Researcher: The target is a DUF3783 domain-containing protein from Bacillota, possibly just one domain of it: MMKKQILLYNIKNRKRAMDIRRVLMPLKIRIKTISPEEFAHPIGYLLGLDGYEASDAPADACFFEDEMMVMAGFTSYDIDQVIHGFHKRRIQGIPLKAVVTPHNQEWTSYKLYGDLKKEHEKMTK

The starting binder is a nanobody, numbered sequentially along its chain: EVQLVESGGGLVQAGGSLRLSCAASGSTGRIINSRWYRQAPGKQRELVASINKGGITKYVDSVKGRFTISRDNAENTLYLQMNSLKPEDTAVYYCWDLTVNFIVREYWGQGTQVTVSS

Backbone model:
């Protein structure tokens, strides 16, 4: 069973980062801030899953600036509690949100971002 | 894409009842939770009721015993039955869906007005 973790990307404003951590802290989960030099690594590596290694790929080809939140090992209840926490505290949500699956844990953060961004743009036309 | 449209709002006297509907159109994805929120004039939006995929419901204390949330999966429609209405229930009511496959998304309706006169 995968440990409950959240990966946060590109939360640059200090107050916003603190506000988001306030939402997440009551869930008693591991929160990791992912830096740009890590965007080329497999998500499984970032989560500490067995069988994943850091990528040798040049990090500069995998850069993105949008905020993103990735949830690993969450039940439907856990996902809902996160969203509820943002609402209850009046904190603007992170538009690009995903859960880790056995399929996408092989992807880089950059690949996941690309798919999330495409879907987000369809919604906001 | 999913679009949520509320209906069933209106003016009603205190003690009366209304049934709100929220029809989902388009590709609905995998809904894991649905909620009704409300926002009274000059106030912040607040949770009213929720129902998850398994049918488990929750309510804010101020509406327990008076409101019932339900979902018709065949019609992709969320309901809020509101009984014993009070003037303090006056608000714009919004439906909300949370969907997950690997992408996590929230969908909001545009709202329906409920006005309860004394």
């Amino acid at each position: 069973m995968m440990k409950k973790q959240i990966l946060l990307y590109n939360i640059k404003n200090r107050k916003r980062a603190m506000d988001i951590r306030r939402v997440l802290m009551p869930l008693k989960i591991r929160i990791k801030t992912i830096s740009p030099e890590e965007f080329a690594h497999p998500i499984g590596y970032l989560l500490g899953l067995d069988g994943y290694e850091a990528s040798d790929a040049p990090a500069d080809a995998c850069f993105f600036e949008d905020e993103m939140m990735v949830m690993a090992g969450f039940t439907s209840y856990d996902i809902d509690q996160v969203i509820h926490g943002f609402h209850k505290r009046r904190i603007q949500g992170i538009p690009l949100k995903a859960v880790v699956t056995p399929h996408n844990q092989e992807w880089t953060s950059y690949k996941l971002y690309g798919d999330l961004k495409k879907e987000h743009e369809k919604m906001t036309k | 894409e999913v679009q949520l449209v509320e209906s069933g709002g209106g003016l009603v006297q205190a003690g009366g009842s209304l049934r709100l509907s929220c029809a989902a159109s388009g590709s609905t994805g995998r809904i894991i939770n649905s909620r009704w929120y409300r926002q009274a004039p000059g106030k912040q939006r607040e949770l009213v009721a929720s129902i998850n995929k398994g049918g488990i419901t929750k309510y804010v204390d101020s509406v327990k015993g008076r409101f019932t949330i339900s979902r018709d999966n065949a019609e992709n429609t969320l309901y809020l039955q509101m009984n014993s209405l009070k003037p303090e229930d006056t608000a714009v009511y919004y439906c909300w869906d949370l969907t997950v496959n690997f992408i996590v998304r929230e969908y909001w309706g545009q709202g329906t007005q409920v006005t309860v006169s004394s």

Where does it sit?

Modeller: CDR3 pairs backbone to backbone with the target strand at K97 and V99, and reaches the target helix running through D115, E119 and M123. CDR1, other CDR3 residues and some framework residues meet a second target helix, which carries I79, D80, I83 and H87. All structures and binding effects here are computed, not measured. Each trial is compared with the reference, the best design so far.

Researcher: What does the first trial, I32->V + L98->P in CDR1 and CDR3, do?

Modeller: Predicted affinity is much lower, and the variant has no reliable placement. In the reference, binder I32 rests on target S76 and I79, and binder L98 on target D80 and I83. Valine has less reach, while proline constrains the backbone and removes its NH, so either could loosen the fit against this helix.

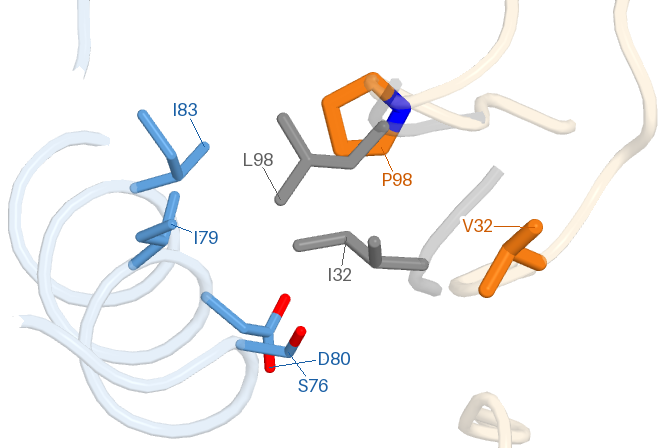
L98->P and I32->V overlaid on the reference pose near target S76, I79, D80 and I83, with old side chains gray, new ones orange and target residues blue. Here and below, any dashes link polar atoms that lie close in one sampled model; the text counts only contacts that most of the models share.

Researcher: And R35->H in CDR1, with V104->M + R105->Y in CDR3?

Modeller: Computed binding goes down sharply, leaving the pose uncertain. Binder R35 normally forms a salt bridge with target D80, which a shorter, mostly neutral histidine would struggle to replace. Binder V104 fits against target M71, I79, K97 and A98, and binder R105 touches target M123. Larger or differently shaped groups there may add to the trouble.

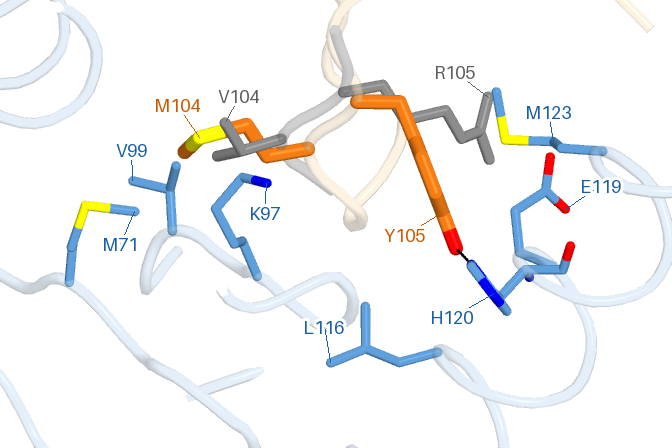
V104->M and R105->Y with target M71, K97, V99, E119 and M123.

Researcher: What about R105->V + E106->M, both in CDR3?

Modeller: The pair is expected to hurt badly, and no dependable complex emerges. Binder E106 lies on target I83 and hydrogen-bonds to target H87. Methionine could supply the nonpolar contact but is a poor hydrogen-bond partner, and valine at 105 may fall short of target M123.

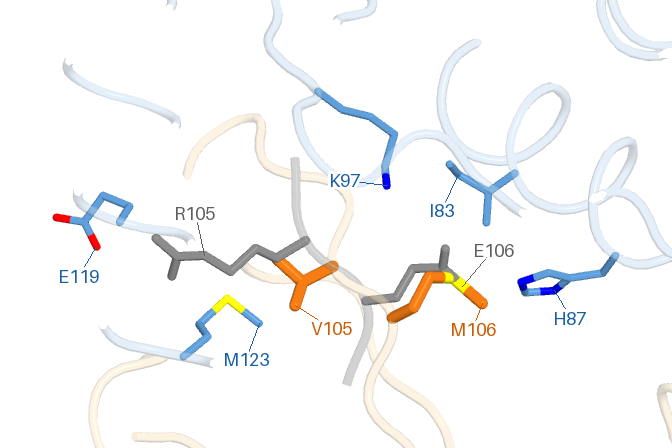
E106->M and R105->V overlaid on the reference pose near target I83, H87 and M123.

Researcher: How does V104->T + R105->P fare?

Modeller: Predicted binding is far weaker, with no trustworthy pose. Threonine resembles valine in shape but brings a hydroxyl toward the nonpolar target residues M71 and I79. Proline at 105 may also distort the backbone right beside the hydrogen bond from binder V104 to target K97.

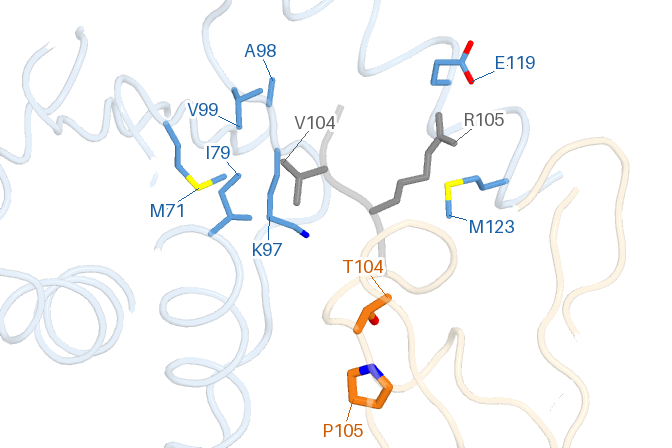
V104->T and R105->P overlaid on the reference pose near target M71, I79, K97 and M123.

Researcher: Take I32->Q + F102->Q + V104->D, across CDR1 and CDR3.

Modeller: Predicted affinity is far lower, and the binder's position is unresolved. All these substitutions make hydrophobic contact residues polar. Binder F102, for instance, ordinarily nestles against target W107, L112 and D115. Glutamine lacks its ring, and burying aspartate at 104 would probably cost a lot, since a charge must shed its water.

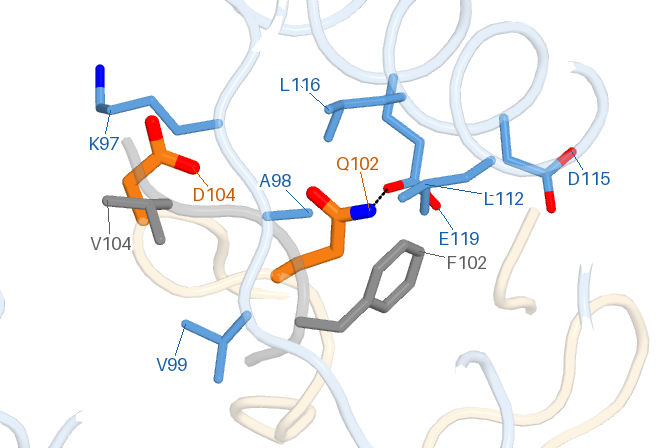
V104->D and F102->Q with target K97, A98, V99, L112 and D115.

Researcher: What happens with N33->E in CDR1 plus E106->D?

Modeller: Computed binding goes down steeply, again without a credible pose. Binder N33 hydrogen-bonds to target D80, so glutamate there would put like charges together. Aspartate at 106 keeps the charge but is a carbon shorter, perhaps too short for target H87.

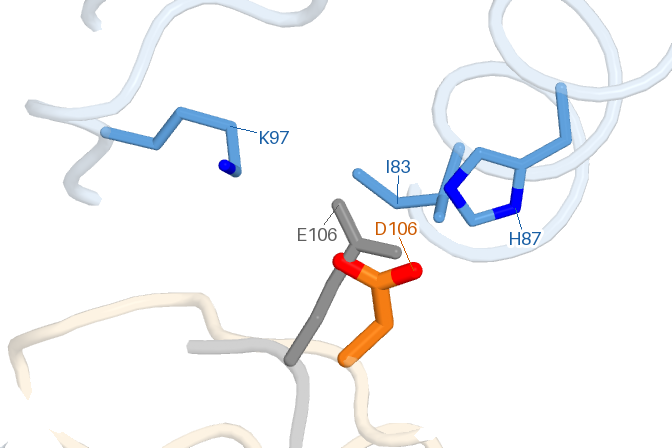
E106->D with target I83, H87 and K97.

Researcher: And G54->S + I56->S in CDR2, with V104->A?

Modeller: Predicted binding is much weaker. Neither CDR2 position touches the target consistently, before or after. Binder A104 keeps the backbone bond to target K97 but loses the packing around target M71, I79 and A98. Binder F102 also shifts from target W107 toward L116 and E119. An underfilled pocket is the likeliest explanation, although the CDR2 substitutions could act indirectly.

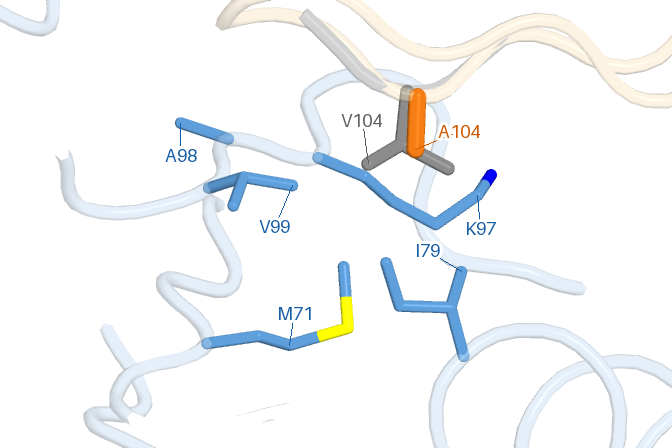
V104->A with target M71, I79, K97, A98 and V99.

Researcher: What comes of F102->V + E106->Y?

Modeller: Together they are expected to hurt considerably. Binder V102 still pairs with the backbone of target V99, but no longer reaches target W107, L112 or D115. Binder Y106 lies against target I83 and H87 without the hydrogen bond, and framework W108 loses touch with that histidine. As in the previous trial, backbone pairing alone appears insufficient.

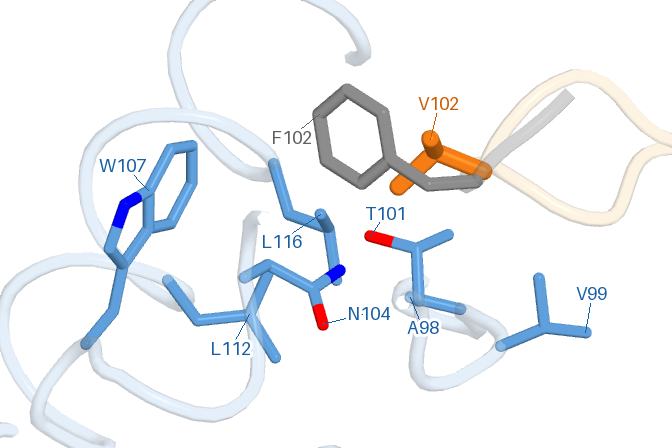
F102->V with target V99, W107, L112 and L116.

Researcher: How about N33->M + R35->K + R105->N?

Modeller: Predicted affinity is higher, and this becomes the reference. Binder M33 rests on target D80 without the former hydrogen bond, K35 keeps the salt bridge to it but leaves target H84, and N105 still touches target M123. Binder I32 and V104 lose contact with target I79. These contacts don't explain the gain, and no single substitution can be credited.

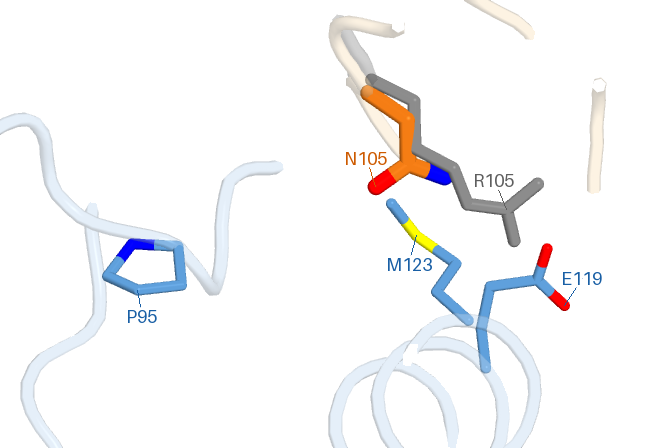
R105->N with target P95, E119 and M123.

Researcher: What does K35->R + I56->D + N101->G do, with a substitution in each CDR?

Modeller: Predicted binding is about the same, so the reference stays. Arginine bridges to target D80 as lysine does, binder position 56 remains out of contact, and 101 only grazes target V99 either way. Binder I32 and V104 regain target I79 while binder N105 loses target M123, changes that may offset each other.

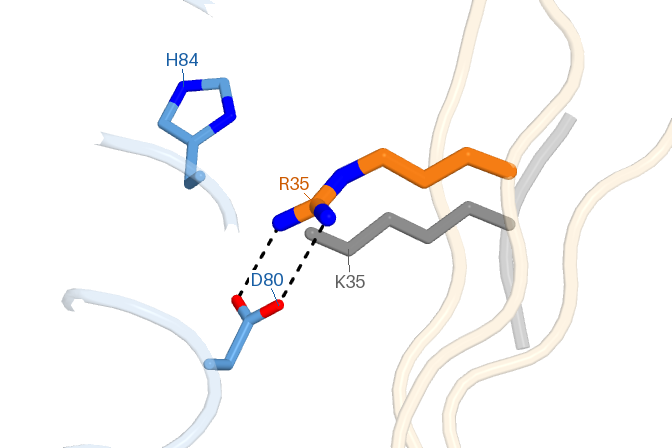
K35->R with target D80 and H84.

Researcher: And I31->T in CDR1 with I103->R in CDR3?

Modeller: Computed binding goes up, and both carry forward into the reference. Binder position 31 makes no lasting contact in either form. Binder R103 keeps the packing on target L116 and E119 and adds a salt bridge to target D115. Arginine plausibly suits this mixed surface, offering a carbon chain to the leucine and a positive tip to the acid, though it isn't tested alone.

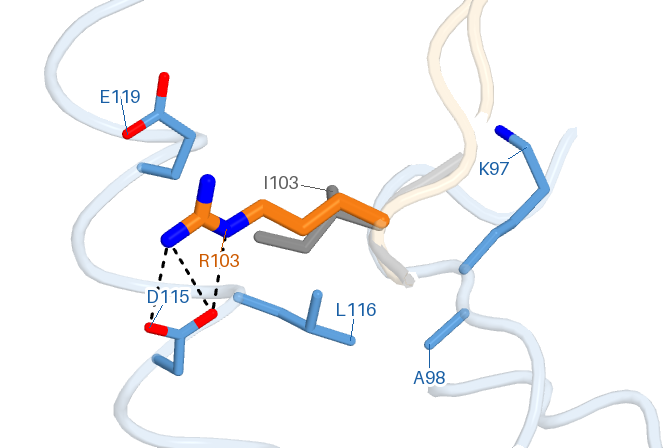
I103->R with target D115, L116 and E119.

Researcher: What follows from I32->L + R103->T?

Modeller: Predicted affinity is much lower. Binder T103 loses the bridge to target D115 and only brushes target K97, L116 and E119. Binder L32 skims target S76 and I79, whereas isoleucine sits firmly on S76. Binder V100 also comes away from target I79 and V99, and binder L98 from target D80, suggesting a wider loosening.

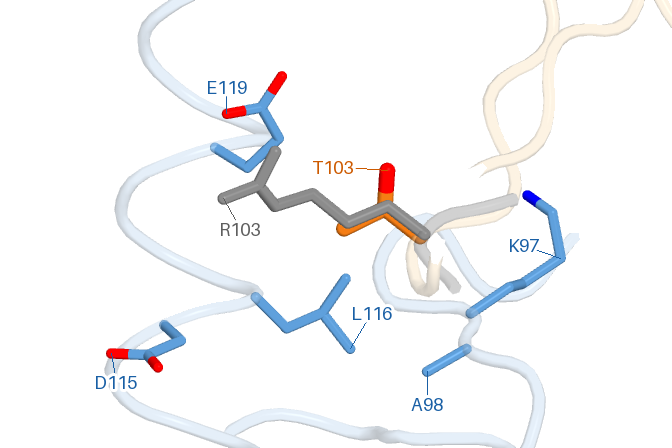
R103->T with target K97, D115, L116 and E119.

Researcher: How does K35->H + E106->I turn out?

Modeller: Predicted binding is substantially weaker. Binder H35 manages a hydrogen bond to target D80 in place of the salt bridge. Binder E106, which in this reference also forms a salt bridge with target K97, gives way to an isoleucine that touches only target I83. Target H87 loses its hydrogen bonds to both binder 106 and framework Y37. New packing elsewhere, such as binder L47 on target H84, seemingly cannot replace these polar links.

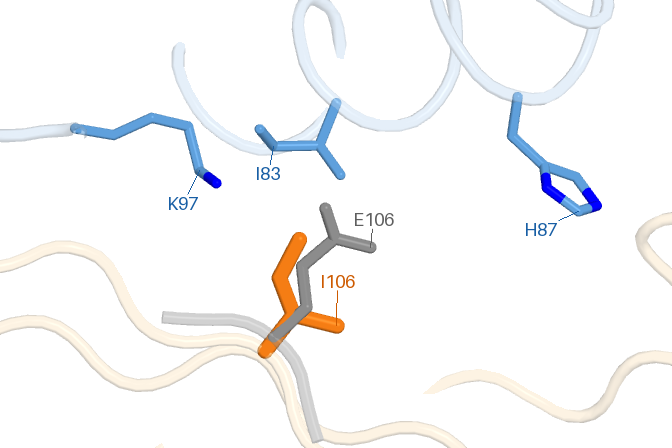
E106->I with target I83, H87 and K97.

Researcher: Consider L98->D + N101->P + R103->Y, all in CDR3.

Modeller: The set is expected to hurt severely, and the docking becomes uncertain. Aspartate at 98 would face the like charge of target D80 and the nonpolar target I83. Tyrosine at 103 cannot form the salt bridge to target D115, and proline might reshape the loop.

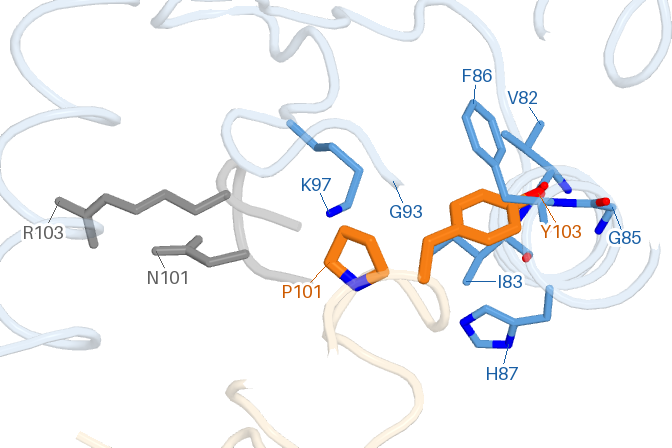
R103->Y and N101->P overlaid on the reference pose, with target I83, H87 and K97.

Researcher: What about K35->R with K58->D in CDR2?

Modeller: Predicted affinity is higher, making this the reference. Binder R35 maintains the salt bridge to target D80, and binder I32 regains target I79. Binder K58 only grazes target Y77, and D58 has no consistent contact. The same K35->R substitution belongs to the earlier neutral trial, so D58 or the changed background may matter; the contacts leave it open.

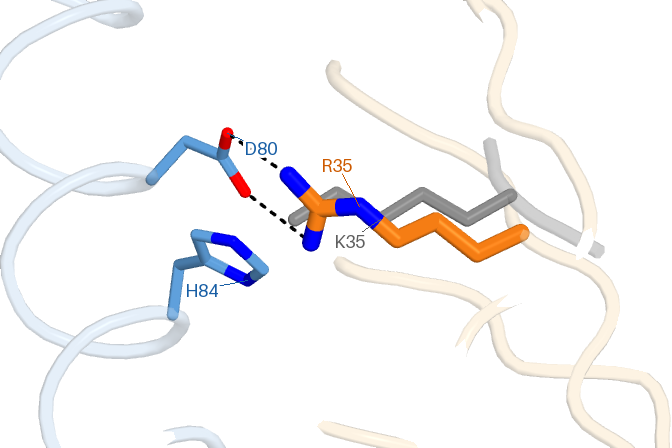
K35->R with target D80 and H84.

Researcher: And R35->S + V104->I?

Modeller: Computed binding goes down a long way. Binder S35 no longer reaches target D80. Binder L98 leaves that residue too, and framework R45 loses its backbone hydrogen bond to target R90. Binder I104 retains valine's contacts and adds target V99, so the missing salt bridge is the more obvious suspect, without clearing isoleucine.

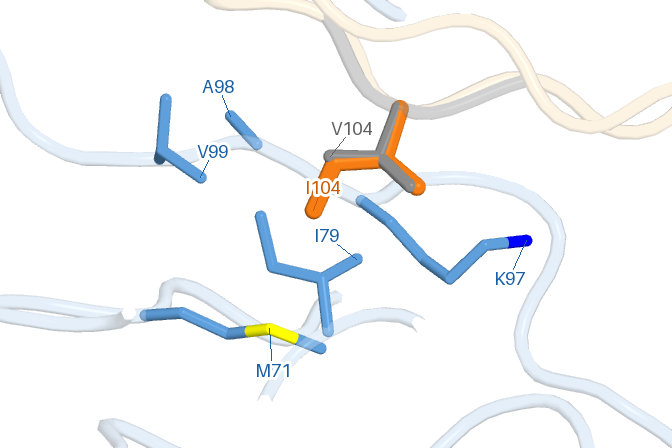
V104->I with target M71, I79, K97, A98 and V99.

Researcher: What is the effect of I32->E + N105->F?

Modeller: Predicted binding is far weaker. Binder E32 trades packing on target S76 and I79 for a hydrogen bond to S76, and may be repelled by target D80 nearby. Binder F105 extends beyond target M123 to E119 and H120, while binder V100 slips off target V99. Broader contact at 105 does not rescue the combination.

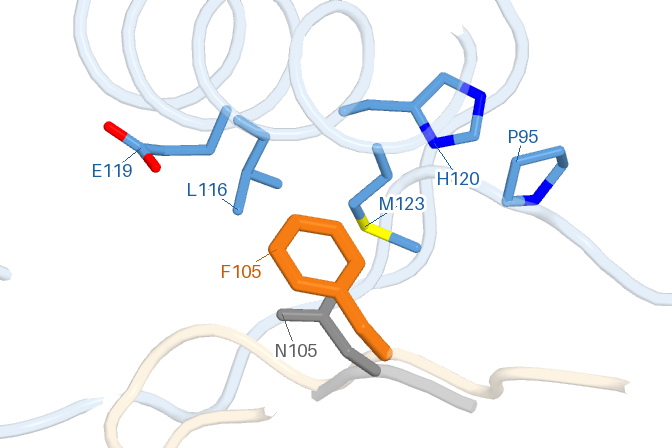
N105->F with target E119, H120 and M123.

Researcher: How does L98->F + V100->W + Y107->H do in CDR3?

Modeller: Predicted affinity is much lower. Binder F98 adds target I79 to its contacts with D80 and I83, and binder W100 still meets target I79 and V99. However, binder I32 loses target I79, and binder H107 scarcely reaches target M123, where tyrosine rests. The bulky rings may crowd the space around that isoleucine.

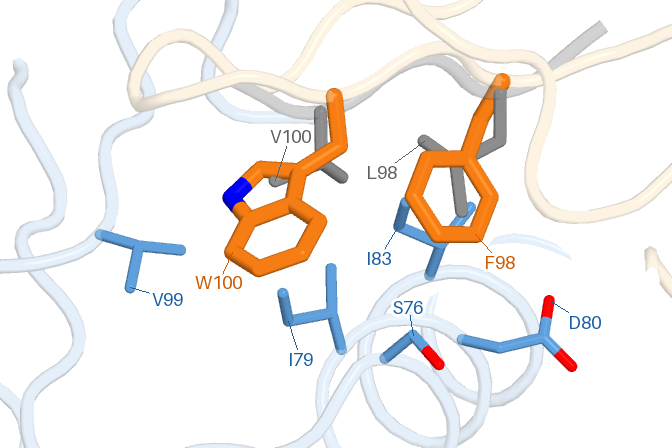
L98->F and V100->W with target I79, D80, I83 and V99.

Researcher: Which design comes out best overall?

Modeller: The one carrying I31->T + N33->M + K58->D + I103->R + R105->N, with position 35 back at its original arginine. Its modelled interface is confident, and its predicted binding is far stronger than the starting nanobody's.

Its sequence is: EVQLVESGGGLVQAGGSLRLSCAASGSTGRTIMSRWYRQAPGKQRELVASINKGGITDYVDSVKGRFTISRDNAENTLYLQMNSLKPEDTAVYYCWDLTVNFRVNEYWGQGTQVTVSS

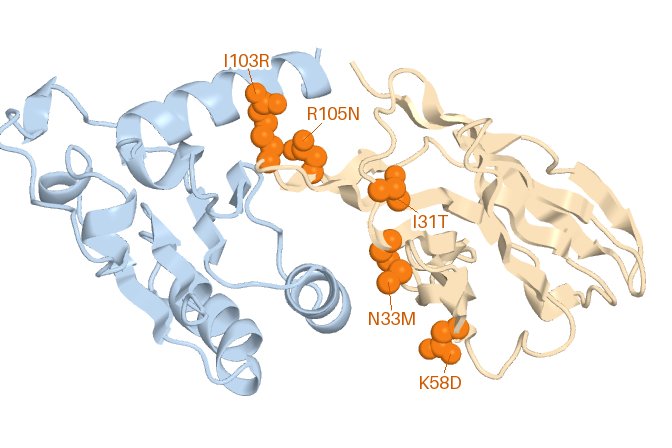
The final complex, with the target pale blue, the binder pale orange and side chains that differ from the start as orange spheres.

Researcher: So what does this target want from a binder?

Modeller: The predictions favor a CDR3 that pairs with the target strand at K97 and V99 and also fills the space beside it, with an aromatic ring at binder 102 and a compact hydrophobic valine at 104. Binder I32, L98 and V100 cover the patch around target I79 and I83.

Around that core, they favor matched charges: arginine or lysine at binder 35 for target D80, arginine at 103 for target D115, and glutamate at 106 for target H87 and K97. Framework Y37, W96 at the base of CDR3 and framework W108 also meet target H87, though none is varied here. Binder 33 and 105 accept methionine and asparagine.

They disfavor shrinking the hydrophobic side chains or making them polar, placing acids near target D80, giving up salt bridges, and putting prolines in CDR3 or bulky rings at binder 98 and 100. Because every trial combines substitutions, these preferences for individual positions remain inferences.